# Fitting a minibinder to a HAD family hydrolase

The target is a HAD family hydrolase from Lachnospiraceae, possibly one domain of it: MDIKGILFDKDGTLIEFHSFWVQAAKRVVPEFLAENQISPDQEHVDVVMEAMGVFGDDIDPNGALAYKSNKEIAEEITEALASKGIYIDSRKAQEQIVRLFEKIVTDSQMQFQTFTDLPELFQQLKKRQIRIGIATTDTIASTRHCLRKLQIEDLIDYVGADDGVARPKPDPDMFETFCKAYGLEPEEVAVVGDTYNDMRFAKNCKGKAVGVLSGVSRKEDFQDLADVVLPSVADIFSILDQGEEKEECSEWQRSL

The starting minibinder: SRRSREGELRFAAFMERIAASVLNRLEEEAAENGDGEDGMSEEDLEKAYFLRSFIRYLRRYLQ

Modelled complex:
Amino acid sequence: MDIKGILFDKDGTLIEFHSFWVQAAKRVVPEFLAENQISPDQEHVDVVMEAMGVFGDDIDPNGALAYKSNKEIAEEITEALASKGIYIDSRKAQEQIVRLFEKIVTDSQMQFQTFTDLPELFQQLKKRQIRIGIATTDTIASTRHCLRKLQIEDLIDYVGADDGVARPKPDPDMFETFCKAYGLEPEEVAVVGDTYNDMRFAKNCKGKAVGVLSGVSRKEDFQDLADVVLPSVADIFSILDQGEEKEECSEWQRSL
Amino acid sequence: SRRSREGELRFAAFMERIAASVLNRLEEEAAENGDGEDGMSEEDLEKAYFLRSFIRYLRRYLQ
Repeated sequence: MDIKGILFDKDGTLIEFHSFWVQAAKRVVPEFLAENQISPDQEHVDVVMEAMGVFGDDIDPNGALAYKSNKEIAEEITEALASKGIYIDSRKAQEQIVRLFEKIVTDSQMQFQTFTDLPELFQQLKKRQIRIGIATTDTIASTRHCLRKLQIEDLIDYVGADDGVARPKPDPDMFETFCKAYGLEPEEVAVVGDTYNDMRFAKNCKGKAVGVLSGVSRKEDFQDLADVVLPSVADIFSILDQGEEKEECSEWQRSL
Repeated sequence: SRRSREGELRFAAFMERIAASVLNRLEEEAAENGDGEDGMSEEDLEKAYFLRSFIRYLRRYLQ
């Protein structure tokens, strides 16, 4: 497939959020321990961090999206510490954790993080004469603010966001508008996103569905809808170069 | 591990509630100034945009 346009999702696809909550925990946990007269050494920090689920990729035991109360997170923390012989009242721990996290979030300077150098990535796409669009469920105001802060607004051909008029993904409205604006056939457009809904959006529009693992989804969450799955947008050129190399060569190049 | 994934989801839900609480206070303070977002300092406005995006991301993470 010869790709001439790409529609990117914003949050979780271009913008990385995981590090913000990890850094918040790394700042809070030592203070929590100190308030309880516990040495904030690495062993104790690791116990609390692990109880909060702050470490690598894991299997979801059954998708419990229940939305655990502050009581439940405090119980996980106090139970983990109890397994090390350290006993803290769970209601006190709950109050401490909520207060400390609210303070860190309130006091933090907020900077958007990305998975790659987006100005450089987008300049390379433009050199290949690829049209660059955004298709997000975020508001137009928030989206343009973010694009300006990331210094990519002037590199983007199309911004599809909630402006009270555009119909949201997976409705084809934004995709069709992008295609019409730049004379693109659906089959020439890739949708790049971190959710199943982005894959549905691509398929509803007969575009190429490109999933990324850098956001909210694991590979299995895309089911059969993703045409390609990438680690992040940093790897986007693998689908562009693959299209240029003719299909008879592509399998051995992919296995590298 | 398996418990690690459940812990991640629990922490994500916690952070969504924290971010929403902080965002709500920023919006309430701005409303008391009579201008909505126009009543926010530049720093508070940037924080509000970040938190709205973060909350949106976390809600999708919790799907």

The binder's first helix lies against target Trp21, Ile73, Val98 and Phe101. Its second runs past target Phe17 and Phe20 toward a polar pocket around Asp11 and Asp194. All structures and binding effects here are model predictions, and experiments might disagree.

Each step mutates the parent, the best design so far. Mutated residues belong to the binder, and the partners they touch belong to the target.

## Step 1: E6D+L9K+Y57L

Problem: In the opening loop, Glu6 touches Pro61, and Leu9 grazes Asp60 and Ala64. In helix 2, Tyr57 contacts Gly12, Phe17, Gly215 and Val216. Where does this variant land relative to the parent?

Solution: Below it, in the prediction. The binder shifts, and Leu57 meets Asp11, Ile15 and Phe17 but loses Val216. The shorter side chain may span this pocket poorly. Asp6 and Lys9 only skim the target.

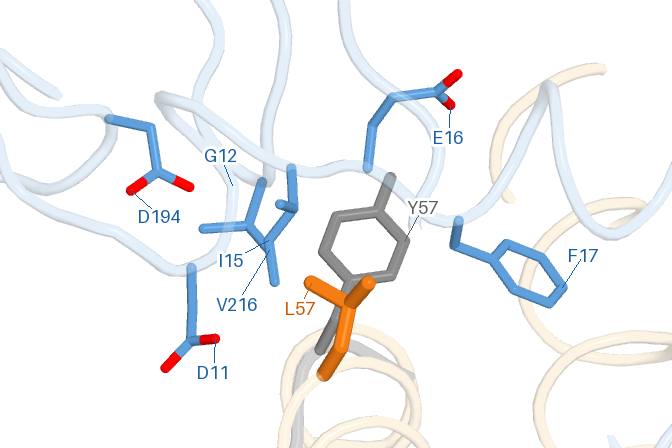
Y57L near target Asp11, Phe17 and Val216, with the old side chain gray, the new one orange and target residues blue. In every panel, a dashed line is a polar contact in that particular model; the discussion ignores those that don't recur across predictions.

## Step 2: R5K+V22A+R60H

Problem: Loop residue Arg5 touches Asp60 and Pro61, and Val22 in helix 1 touches Val105. Arg60 in helix 2 forms salt bridges with Asp9 and Asp194. Does the variant bind more tightly than the parent?

Solution: No, less tightly, the model predicts. All three replacements make only glancing contact. Lost salt bridges and thinner packing are both plausible costs.

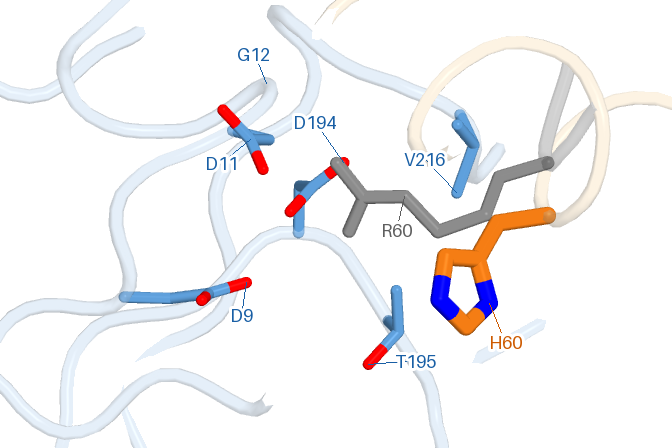
R60H near target Asp9, Asp11 and Asp194.

## Step 3: E6F+S21E

Problem: Glu6 touches Pro61, while Ser21 in helix 1 hydrogen-bonds to Glu102. Should we worry about wrecking binding?

Solution: No, predicted binding improves, and this becomes the parent. Phe6 rests against Asp58 and Ile59, and Glu21 only brushes Glu102. The new hydrophobic contact may outweigh the lost hydrogen bond.

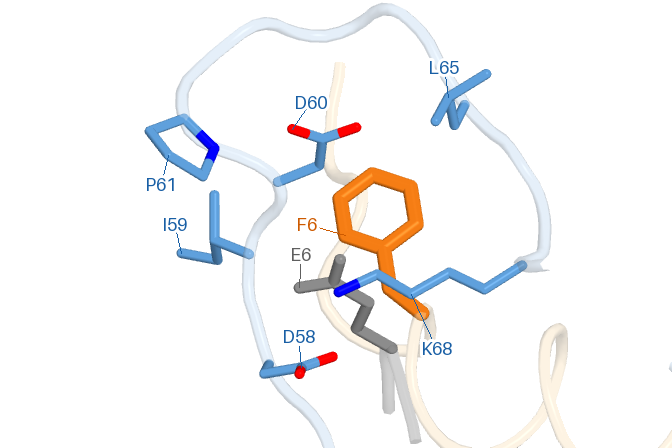
E6F near target Asp58, Ile59 and Pro61.

## Step 4: A12F+K47Y+S53T

Problem: Loop residue Ala12 touches Trp21. In helix 2, Lys47 contacts Met110 and hydrogen-bonds to Thr106's backbone, while Ser53 touches Phe17 and hydrogen-bonds to Asp138. Is binding better or worse afterward?

Solution: Far worse, by prediction. The binder moves, taking Phe12 to Ile59 and Val216. Tyr47 bonds to Val105's backbone instead, and Thr53 lacks the Asp138 bond. The added bulk may not fit the original arrangement.

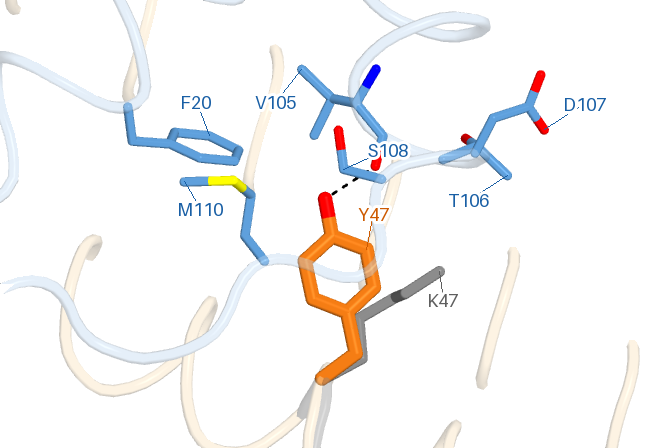
K47Y near target Val105, Thr106 and Met110.

## Step 5: S4R+F11R+R60H

Problem: In the loop, Ser4 touches Asp57, and Phe11 nestles among Trp21, Ala25, Met52, Val54 and Phe101. Arg60 pairs with Asp9 and Asp194. How does the variant rank against the parent?

Solution: Above it, as modelled, so it becomes the parent. Arg4 grazes Asn62, Arg11 finds no lasting partner, and His60 touches Thr137. The binder resettles, bringing its Phe14 and Met15 against target Leu65, with a backbone hydrogen bond from Phe14 to target Lys68. This new seating may repay the losses. R60H also appears in step 2, so its own effect is unclear.

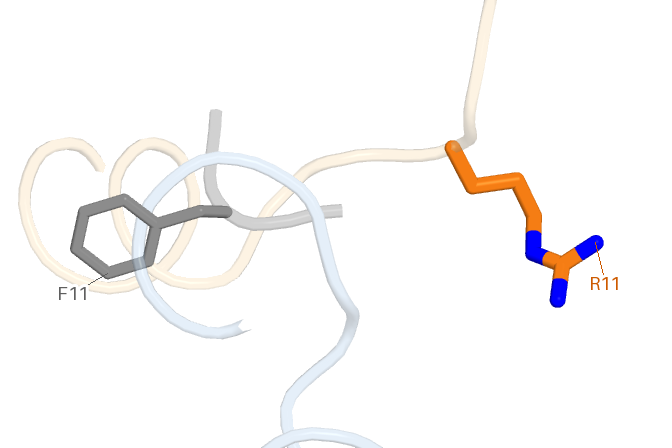
F11R, with the old binder overlaid on the new pose and no target residue near enough to draw.

## Step 6: R10V+R25N

Problem: Loop residue Arg10 touches Tyr67 and hydrogen-bonds to its backbone. Arg25 in helix 1 forms a salt bridge with Glu102. Do these mutations tighten binding?

Solution: No, it is predicted to be much weaker. Val10 meets Ile73, Asn25 has no dependable contact, and the displaced binder loses its Phe14 and Met15 contacts with target Leu65. The arginines may help position helix 1 from either end.

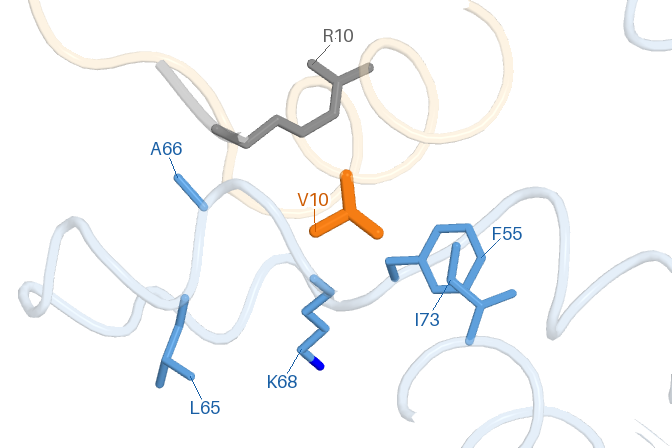
R10V near target Leu65, Lys68 and Ile73, with the old binder overlaid on the new pose.

## Step 7: F14N+E21K

Problem: Phe14 in helix 1 sits among Leu65, Asn70, Ile73, Ile97, Val98 and Phe101. Glu21 lies against the like-charged Glu102. Is there reason to fear for binding?

Solution: Yes, predicted binding worsens sharply, and the model cannot place the binder reliably. Lysine should suit an acidic neighbor, so the likelier cause is small, polar asparagine in a mostly hydrophobic pocket.

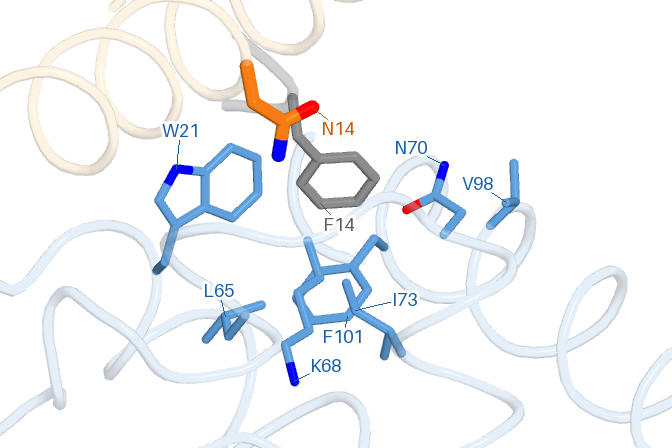
F14N near target Leu65, Ile73 and Phe101.

## Step 8: R4T+F14Y+Y49L

Problem: Arg4 grazes Asn62, and Phe14 fills the pocket by Ile73 and Phe101. Tyr49 in helix 2 covers Ala141, Ser142 and His145. Would the binder do better or worse?

Solution: Much worse, the model suggests. Tyr14 hydrogen-bonds to Ile97's backbone but loses Val98 and the Lys68 bond. Leu49 keeps only His145, and Thr4 has no stable partner. Burying a hydroxyl could be costly, as could shrinking residue 49.

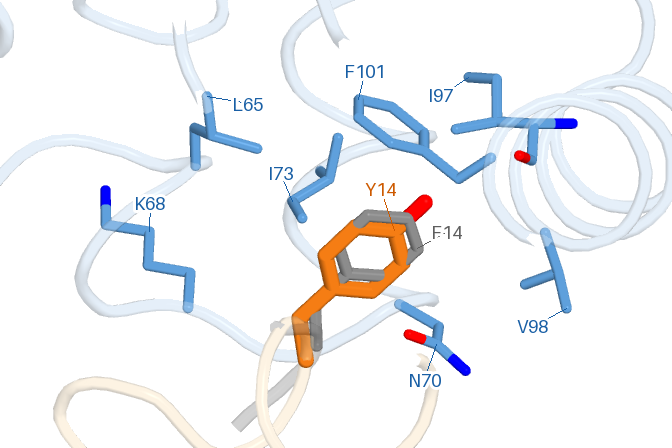
F14Y near target Lys68, Ile97 and Val98.

## Step 9: F6E+V22A+Y49I

Problem: Phe6 now has no persistent contact. Val22 touches Glu102 and Val105, and Tyr49 lies across Ala141, Ser142 and His145. Where does this variant fall?

Solution: Far below the parent in the prediction, with no trustworthy bound structure. Contacts therefore cannot explain the result, though trimming side chains on both helices may remove too much packing.

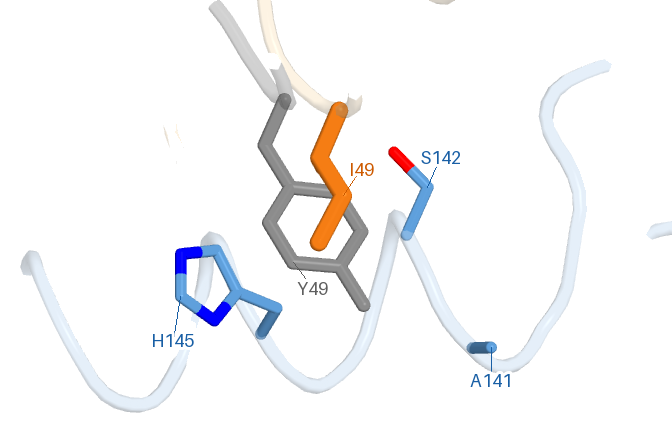
Y49I near target Ala141, Ser142 and His145.

## Step 10: V22A+Y57L+Y61F

Problem: Val22 touches Glu102 and Val105. Tyr57 contacts Asp11, Gly12, Phe17 and Val216 and hydrogen-bonds to Asp194, while Tyr61, late in helix 2, touches Val216. Is the variant a tighter binder?

Solution: No, the computed binding is far weaker. Ala22 meets Thr106, Phe61 reaches Phe17, Gly215 and Val216, and Leu57 cannot bond to Asp194. The binder slips, separating its Phe14 from target Leu65 and Lys68. Tyr57 may help hold the whole arrangement.

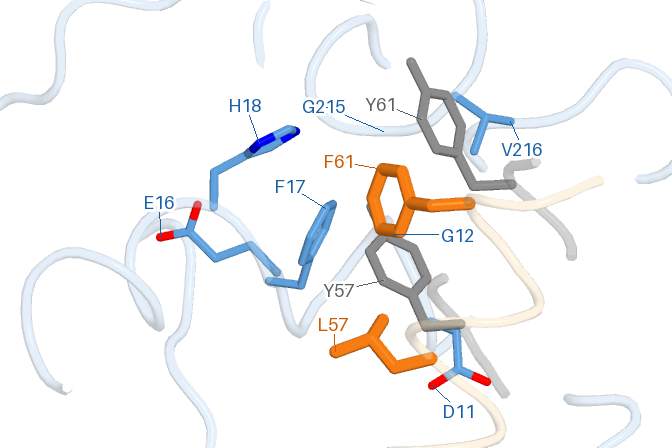
Y57L+Y61F near target Asp11, Phe17 and Val216.

## Step 11: L9K+R56S+Y61I

Problem: Leu9 has no regular partner, and Tyr61 touches Val216. Arg56 in helix 2 forms salt bridges with Asp138 and Asp162 and hydrogen-bonds to Thr137's backbone. Might these mutations ruin binding?

Solution: No, they are expected to enhance it, and all three are carried forward. Lys9 stays unengaged, Ser56 skims Thr137 and Asp138, and Ile61 keeps Val216. Binder Leu62 gains target Tyr67. The contacts do not readily explain the gain, but the Arg56 salt bridges appear dispensable.

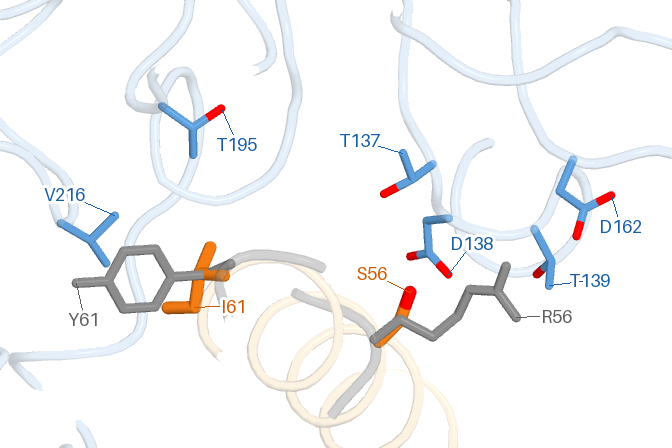
R56S+Y61I near target Asp138, Asp162 and Val216.

## Step 12: R3D+E21H+V22I

Problem: Loop residue Arg3 touches Tyr67, Glu21 lies against Glu102, and Val22 meets Val105. Does binding get better or worse?

Solution: Worse, according to the model. His21 and Ile22 keep those partners, but Asp3 leaves Tyr67, and binder Arg25 loses its salt bridge to target Glu102. These losses may outweigh any relief of charge repulsion.

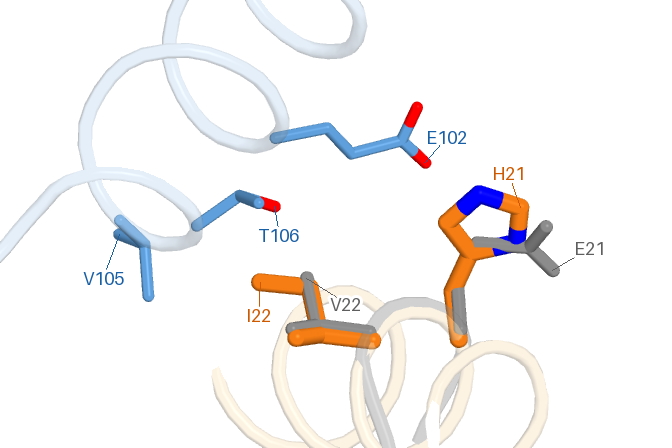
E21H+V22I near target Glu102, Val105 and Thr106.

## Step 13: F14L+S53I+Y57S

Problem: Phe14 occupies the pocket by Ile73 and Phe101. Ser53 hydrogen-bonds to Asp138, and Tyr57 to Asp194. Does the variant land above or below the parent?

Solution: Far below, in the prediction, and its placement is uncertain. Isoleucine has no hydroxyl, serine lacks tyrosine's reach, and leucine may underfill the pocket. Any of these could contribute.

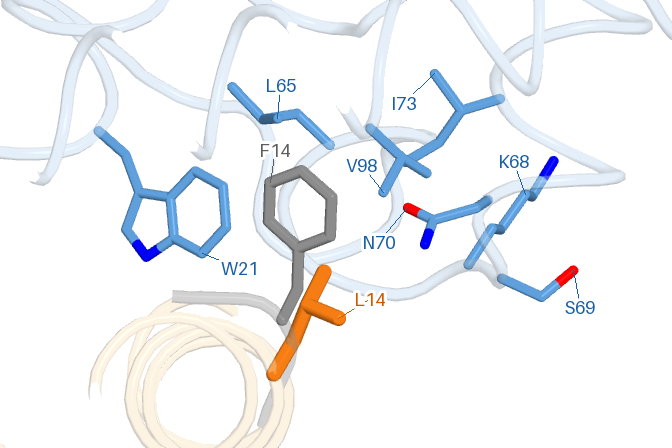
F14L near target Leu65, Ile73 and Val98.

## Step 14: I18R+V22W+Y49W

Problem: Ile18 in helix 1 contacts Trp21, Val98, Phe101, Glu102 and Val105. Val22 touches Val105, and Tyr49 covers Ala141, Ser142 and His145. Does this variant grip more tightly?

Solution: No, far less tightly by prediction, with no dependable docking. Arginine brings charge to a largely hydrophobic patch, and the tryptophans may crowd their sites.

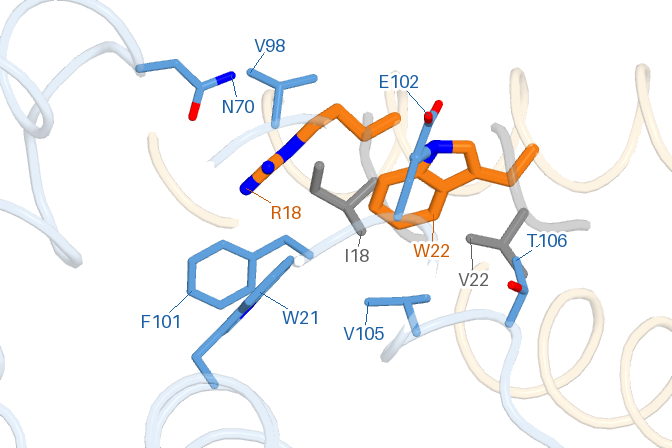
I18R+V22W near target Trp21, Phe101 and Val105.

## Step 15: R17M+F50G+L62I

Problem: Arg17 in helix 1 brushes Asn70. In helix 2, Phe50 lies among Phe17, Phe20, Met110, Gln111 and Phe112, and Leu62 touches Tyr67. Should these mutations concern us?

Solution: Yes, binding is predicted to suffer badly. Met17 still brushes Asn70, but Gly50 only grazes Met110, Ile62 lets go, and the binder moves. Glycine probably empties the aromatic pocket and may also destabilize the helix.

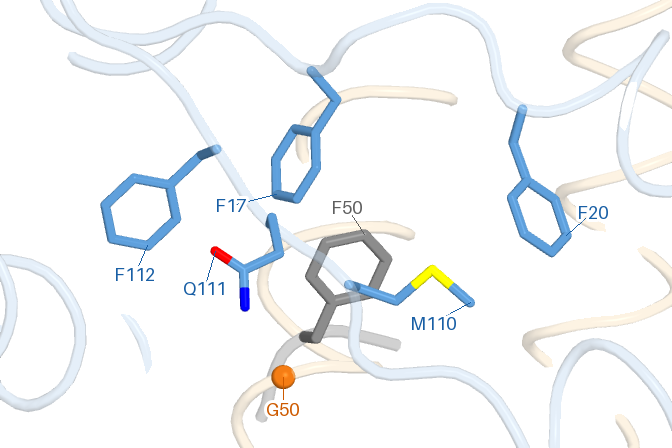
F50G near target Phe17, Phe20 and Phe112.

## Step 16: E46D+Y57L

Problem: Glu46 in helix 2 forms a salt bridge with Lys149. Tyr57 touches Asp11, Gly12, Phe17 and Val216 and bonds to Asp194. Better or worse binding?

Solution: Worse, apparently, in the model. Asp46 keeps the salt bridge and adds a hydrogen bond to His145, whereas Leu57 retains only Asp11 and Phe17. Losing tyrosine is the likelier cost, consistent with steps 1, 10 and 13.

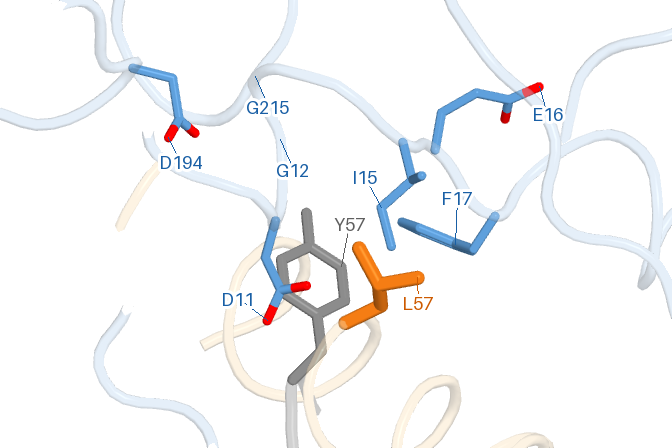
Y57L near target Asp11, Phe17 and Asp194.

## Step 17: F14I+I18F+F50W

Problem: Phe14 and Ile18 share Val98 and Phe101, while Phe50 sits among Phe17, Phe20, Met110, Gln111 and Phe112. Where does the variant stand against the parent?

Solution: Far below it, as computed. In a shifted complex, Ile14 merely skims Tyr67 and Lys68, Phe18 keeps only Glu102, and Trp50 gains Val105 but loses Gln111 and Phe112. All three remain hydrophobic, which suggests that shape matters too.

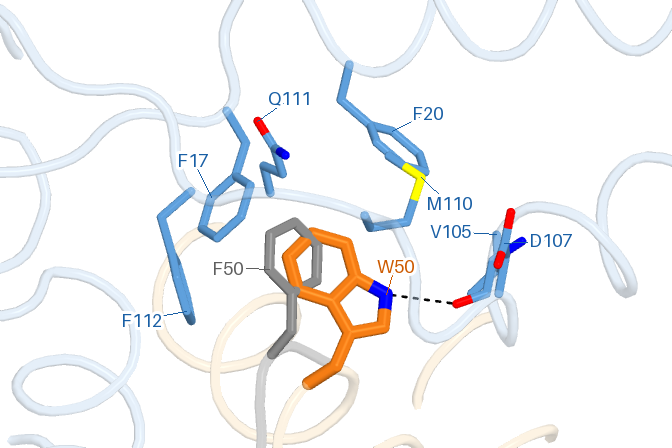
F50W near target Phe17, Phe20 and Phe112.

## What the target asks of a binder

The best design comes from step 11 and carries S4R+E6F+L9K+F11R+S21E+R56S+R60H+Y61I. It is predicted to bind far better than the start, with a confidently modelled interface.

Its sequence: SRRRRFGEKRRAAFMERIAAEVLNRLEEEAAENGDGEDGMSEEDLEKAYFLRSFISYLRHILQ

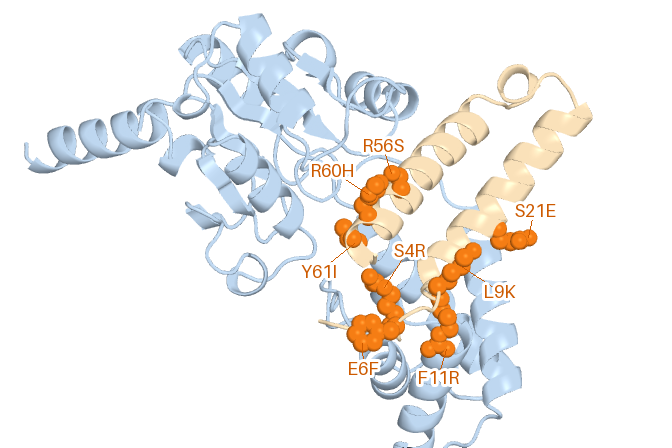
The final complex, with the target pale blue, the binder pale orange and side chains that differ from the start as orange spheres.

Because mutations come in groups, each position's role is an inference. The predictions favor a closely fitted hydrophobic core: binder Phe14 and Ile18 against target Val98 and Phe101, and binder Phe50 against target Phe17, Phe20 and Phe112. Binder Met15 and Phe54 cover target Trp21, though neither is tested.

Around that core, they favor binder Val22 on target Val105, Tyr49 across target Ala141, Ser142 and His145, and Tyr57, whose ring meets target Phe17 while its hydroxyl can reach Asp194. The best design also keeps binder Ser53 bonded to target Asp138, and binder Arg25 and Glu46 paired with target Glu102 and Lys149. Binder positions 56 and 60 can apparently do without salt bridges, and the opening loop accepts several substitutions.

The predictions argue against putting charge into the core, resizing its side chains even with other hydrophobic residues, or replacing the binder's Tyr49 and Tyr57.